Client: A tryptophan on one of the GemA protein's helices stands out at this site, lying against a methionine of my 64-residue minibinder.

The target is: MRYTKPKLIQLIHIAKSQFSMDEVSYRAMLERLTGKTSTKQMTITELMKVQTEMENKGFKNTAKGRHSPATAKAKVKSNIAHKIRATWINMAKQGLVRDSSETALNAWVRGIANPILARQNKPLALNVAALDDKMASLVLERLKKWQARGEK

The starting binder is: MSSSSSSSLLRAELERLEANFARNEREQKAAGKKYGLSGGFEEMLEEAIAEYRRYIEELRRRLQ

Backbone model:
Amino acid sequence: MRYTKPKLIQLIHIAKSQFSMDEVSYRAMLERLTGKTSTKQMTITELMKVQTEMENKGFKNTAKGRHSPATAKAKVKSNIAHKIRATWINMAKQGLVRDSSETALNAWVRGIANPILARQNKPLALNVAALDDKMASLVLERLKKWQARGEK
Amino acid sequence: MSSSSSSSLLRAELERLEANFARNEREQKAAGKKYGLSGGFEEMLEEAIAEYRRYIEELRRRLQ
Repeated sequence: MRYTKPKLIQLIHIAKSQFSMDEVSYRAMLERLTGKTSTKQMTITELMKVQTEMENKGFKNTAKGRHSPATAKAKVKSNIAHKIRATWINMAKQGLVRDSSETALNAWVRGIANPILARQNKPLALNVAALDDKMASLVLERLKKWQARGEK
Repeated sequence: MSSSSSSSLLRAELERLEANFARNEREQKAAGKKYGLSGGFEEMLEEAIAEYRRYIEELRRRLQ
């Protein structure tokens, strides 16, 4: 077979797009098949398994495809994640952040963490609780720097 | 410089990162509109986008 790892990743992405698969369902499928939420972490054998599954099912991943035990079972990095949430709430009280909701925090966290995780070929984060200690520390440091800048 | 299969892998990686950047940029701009543009929120999003854009541009430069 002539498919390389990058080509398999490309084919999987195309299939995801063709089937209009939402991100949560897509990552749940990846985790169920391989134990990983990102194709970048996968071996060629694992990528072939994902591609075969998508082809075999014609992408009929139904309501069960929304099962996301990895994000629910992701070890909460509670100490640092708690500090991130506390800092976010404090910034909202200071008027630096308009919306203190968890949803807004998670959108910002994805914007900071996922570009870095993508560059490291690591699973993308859906929320602050999914960050490992190193990424959570980076996000917290970034947030505190912006908090200090915004207090001017 | 880049040649052979090593160059193909790096080009595919750049394509993946560029797709991720485009998706991230749209999501961040939508979040800014949805959750408000006052305080530091818009500034934080613009800085994050600019930093990622600079990284993508640097990677493109290495692959030329």

Consultant: That is target W146, against binder M44. Every structure and change in binding I describe is computed, not measured.

Client: Binder R16, in the first helix, hydrogen-bonds to the backbone of target A118. Does R16→W leave binding unchanged?

Consultant: No, predicted binding goes down. The variant finds no reliable placement, so contacts cannot explain the loss. The starting design stays.

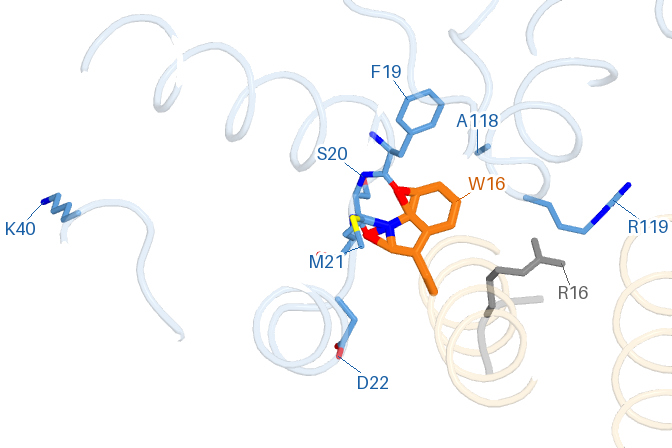
R16→W with target residues including A118 and R119, showing the old side chain in gray, the new in orange and the target's residues in blue. The close-ups each come from a single predicted structure, whose polar contacts are dashed; a bond that most other predictions lack is treated as absent in the text.

Client: Binder N20, a turn along, only grazes target N114, A118 and L124. Is N20→H favourable?

Consultant: Yes, the prediction is strongly favourable. H20 rests against all three and hydrogen-bonds to the backbone of N114. The binder shifts, bringing its F21 onto target P115 and R119, and its N24 into a hydrogen bond with the backbone of target G111. The ring probably fills space that asparagine leaves open. This becomes the best design so far.

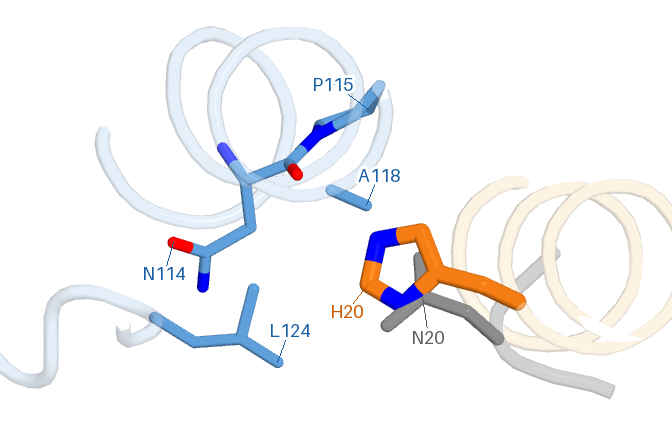
N20→H with target N114, P115, A118 and L124.

Client: Binder E43, in the second helix, just brushes target R149. Is binding better after E43→A?

Consultant: No, it is predicted to be worse, so E43 stays. Alanine hardly reaches the target, and despite gains elsewhere, binder Y35 loses its backbone hydrogen bonds with target R98 and D99. Glutamate may complement the arginine's charge even without close contact.

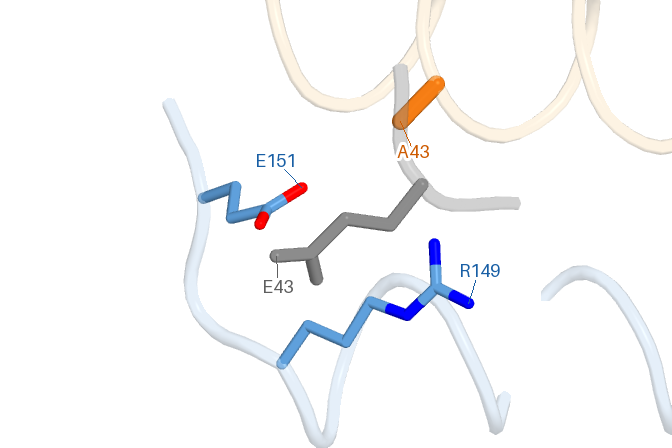
E43→A with target R149 and E151.

Client: Binder Q28 hydrogen-bonds to the backbone of target A107 and lies against G111. Binder K34 grazes target R98, and binder F41 meets target W108 and W146. True or false: Q28→Y, K34→Y and F41→W together would outperform the best design so far.

Consultant: False, the variant is predicted to fall far short, with no dependable bound arrangement. Three bulky rings may crowd the interface, but none can be blamed individually.

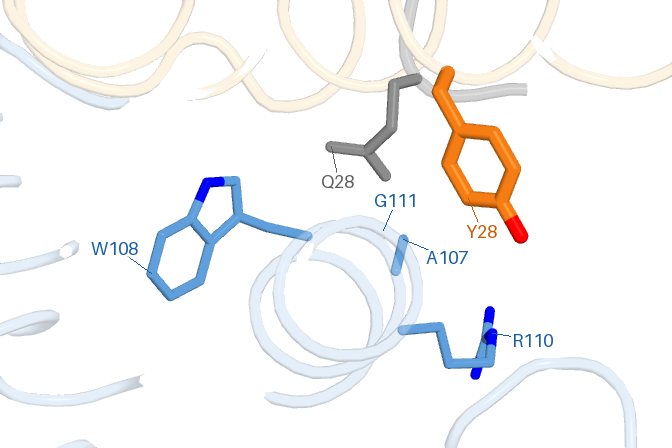
Q28→Y, laid onto the earlier design's pose, with target A107, W108, R110 and G111.

Client: Binder R16 and H20 hold the patch around target A118, while L37, in the binder's loop, touches target W88, V97 and W146. Could R16→V, H20→S and L37→I boost binding?

Consultant: No, they are expected to reduce it sharply, and no convincing complex forms. Shortening two side chains and changing the branching of a third could each contribute.

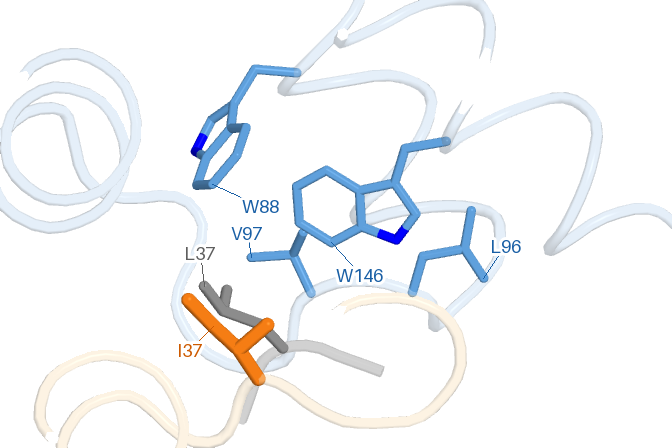
L37→I, laid onto the earlier design's pose, with target W88, L96, V97 and W146.

Client: Binder M44 now lies against target W108 and W146. Does M44→H leave binding unchanged?

Consultant: No, modelled binding goes down. Histidine keeps only W146, and binder Y35 again loses its backbone bonds. Flexible, greasy methionine probably fits the two tryptophans better than a polar ring does.

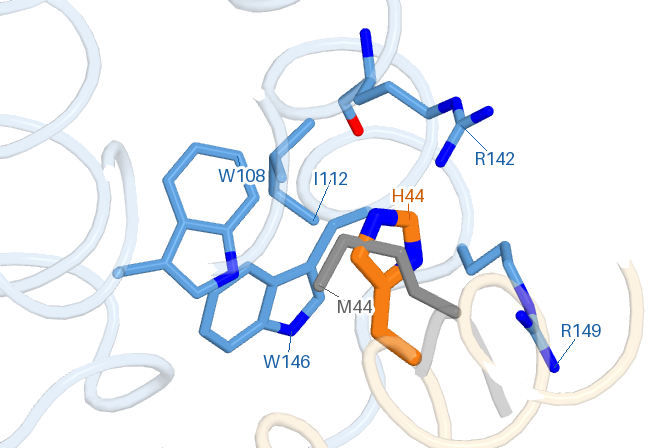
M44→H with target residues including W108 and W146.

Client: Binder R16 bonds to target A118, binder L37 touches target W88, V97 and W146, and binder E47 forms a salt bridge with target R149. Is combining R16→K, L37→W and E47→D favourable?

Consultant: Yes, it is predicted to be favourable, and all three carry forward. W37 keeps leucine's partners and adds target A107 and W108. D47 retains the salt bridge, K16 makes no lasting contact, and binder G39 loses a hydrogen bond to target W146. Fuller packing in the aromatic pocket is a plausible cause, though this variant does not isolate it.

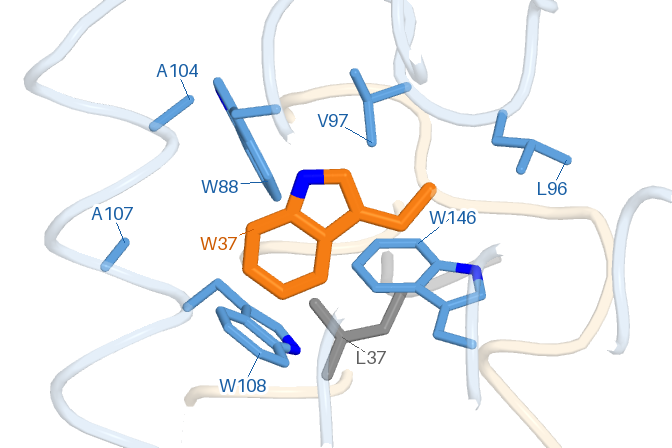
L37→W with target residues including W88, V97, A107, W108 and W146.

Client: Binder K33, late in the first helix, scarcely reaches target R98. Is binding better after K33→R?

Consultant: No, predicted binding is about the same, so K33 stays. Arginine finds no steady partner, suggesting that this position is peripheral.

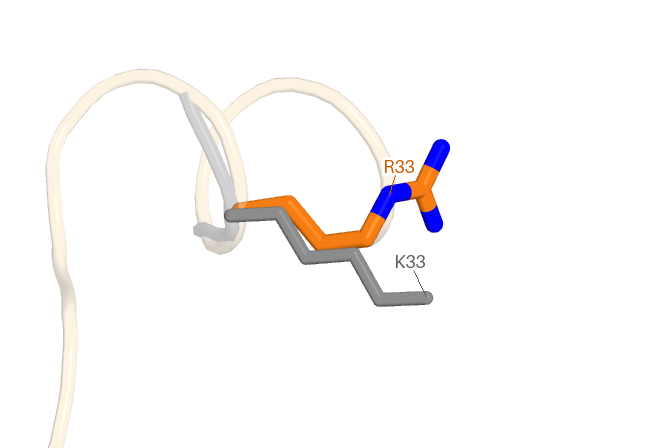
K33→R, with no target residue close enough to draw.

Client: Binder N24 sits against target G111 and P115, hydrogen-bonding to the glycine's backbone. G36, in the binder's loop, bonds backbone to backbone with target R98. True or false: N24→F with G36→P would beat the best design so far.

Consultant: False, it is predicted to do much worse, without a reliable placement. Proline lacks a backbone NH and restricts the loop, while phenylalanine may be too large so near the target helix. Either could be responsible.

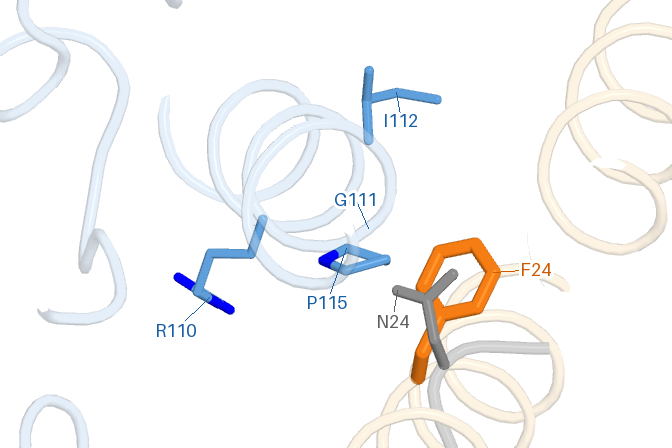
N24→F with target R110, G111, I112 and P115.

Client: Binder Y35 makes backbone hydrogen bonds with target R98 and D99 and rests on D99 and A104. Could Y35→I strengthen binding?

Consultant: No, the computed loss is large, and the binder has no well-defined position. Isoleucine branches close to the backbone and lacks the flat ring, so it may upset both the packing and the hydrogen-bond geometry.

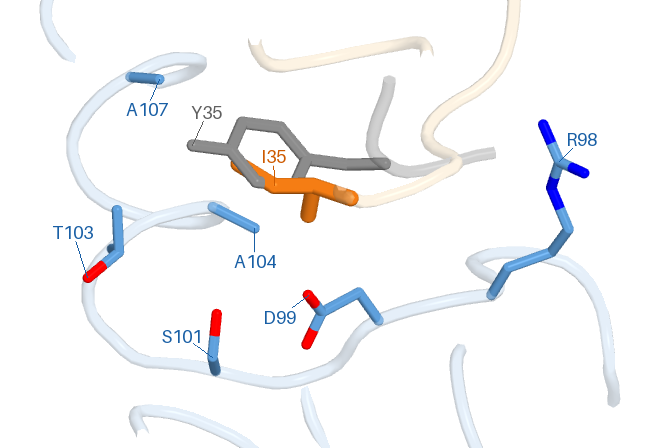
Y35→I with target residues including R98, D99 and A104.

Client: Binder F21 covers target P115 and R119, binder Q28 bonds to target A107, and binder F41 meets target W108 and W146. Do F21→D, Q28→T and F41→W leave binding unchanged?

Consultant: No, predicted binding drops steeply. D21 loses both partners, T28 touches target G111 without the A107 bond, and W41 keeps only W146. Binder Y35 and G39 also lose backbone bonds, to target R98 and G150 respectively. These losses probably outweigh the contacts gained elsewhere, though the edits' effects cannot be separated.

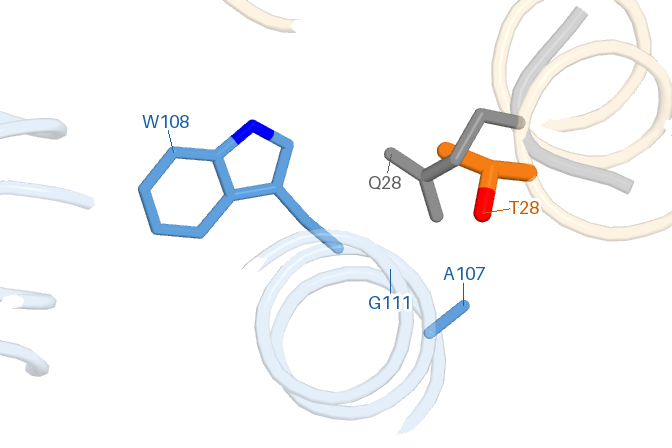
Q28→T with target A107, W108 and G111.

Client: Binder N24 bonds to target G111, and both it and binder Y52 touch target P115. Is N24→E with Y52→F a favourable change?

Consultant: No, the prediction is very unfavourable. E24 merely skims target R110 and N114, and binder F21 loses target R119. F52 keeps P115 and adds target A118. I suspect the lost asparagine fit, but removing tyrosine's hydroxyl may matter too.

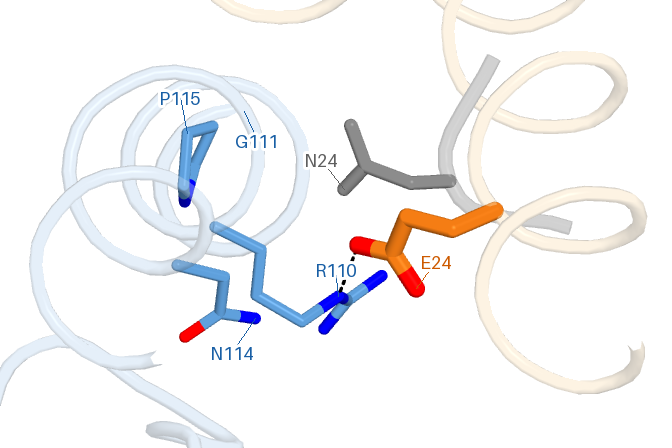
N24→E with target R110, G111, N114 and P115.

Client: Binder H20 lies against target N114, A118 and L124, and binder W37 occupies the pocket around target W88, W108 and W146. Is binding better after H20→N and W37→L?

Consultant: No, it is predicted to be far worse, with no trustworthy complex. Both edits restore starting residues, and the result fits the idea that the rings supply useful packing, without showing each one's share.

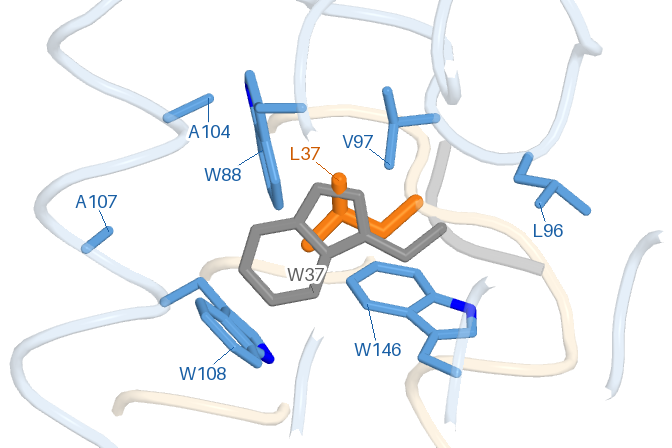
W37→L with target residues including W88, V97, W108 and W146.

Client: Neither binder K16 nor A48, in the binder's second helix, has a steady target contact. True or false: K16→R with A48→N would outperform the best design so far.

Consultant: True, it is predicted to bind better, and both edits are kept. R16 hydrogen-bonds to target N121 and the backbone of A118, while N48 hydrogen-bonds to target R142. Either or both may help by reaching polar groups their predecessors miss.

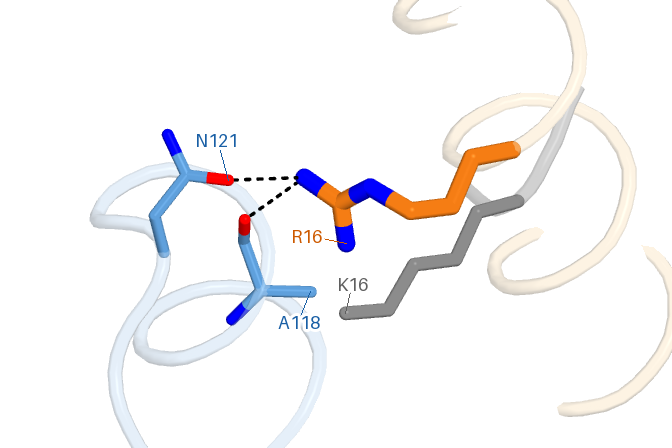
K16→R with target A118 and N121.

Client: Binder N24 now rests on target G111 and P115, and binder W37 still fills its aromatic pocket. Could N24→Q with W37→L boost binding?

Consultant: No, a large reduction is expected. Q24 loses G111, and L37 loses target A107 and W108. A longer amide and a smaller pocket residue probably both fit less snugly.

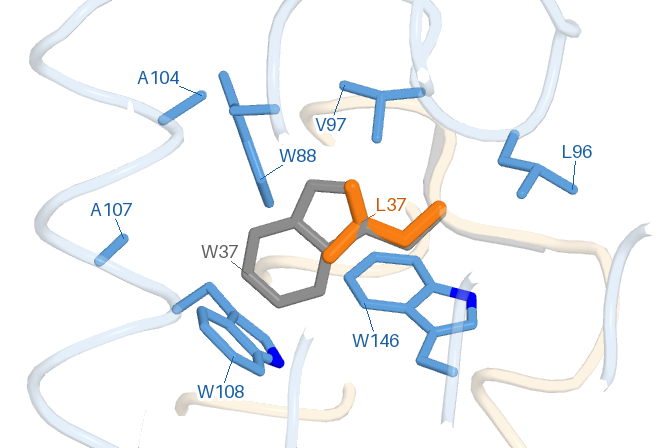
W37→L with target residues including W88, A107, W108 and W146.

Client: G39, in the binder's loop, shares a backbone hydrogen bond with target G150. Does G39→T leave binding unchanged?

Consultant: No, modelled binding falls a long way. T39 has no lasting contact, and binder Y35 loses its bond with target R98. Glycine likely permits a loop shape that threonine resists.

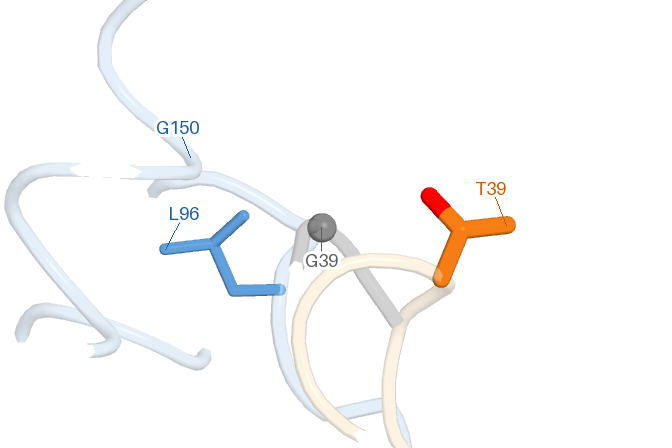
G39→T with target L96 and G150.

Client: Which design is best overall?

Consultant: The one produced by K16→R with A48→N. Relative to the start it carries N20→H, L37→W, E47→D and A48→N, and it is predicted to bind far better, with a confidently modelled interface.

Its sequence is: MSSSSSSSLLRAELERLEAHFARNEREQKAAGKKYGWSGGFEEMLEDNIAEYRRYIEELRRRLQ

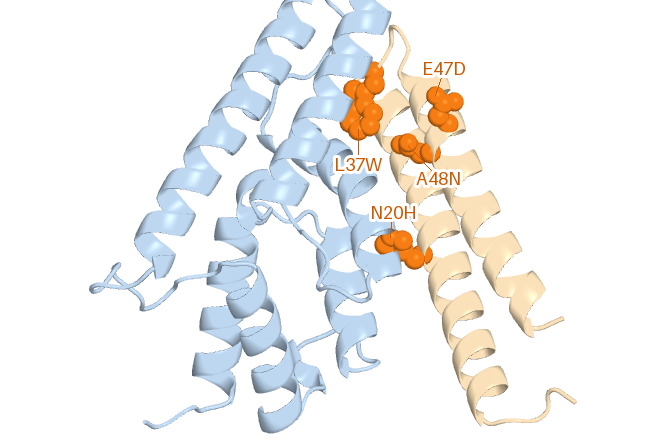
The whole final complex, with the target pale blue, the binder pale orange and side chains that differ from the start as orange spheres.

Client: What does this target want from a binder?

Consultant: The predictions favour histidine at binder position 20 against target N114, A118 and L124, the one gain traced to a single edit. They also favour a hydrophobic cluster around target W108 and W146, made of binder M44, W37 and F41, although the last two are only varied alongside other edits. Keep binder Y35 and G39, which appear to support backbone pairing in and beside the loop.

Combined edits also point to binder F21 on target P115, a short amide at binder position 24 against target G111, and a longer one at 28 reaching target A107. For polar contacts, the preferred design pairs binder R16, D47 and N48 with target N121, R149 and R142 respectively.

In the binder, the predictions argue against tryptophan at 16, alanine at 43, histidine at 44, and especially isoleucine at 35 or threonine at 39. Every combination that replaces N24 or F41 is also predicted to bind far worse.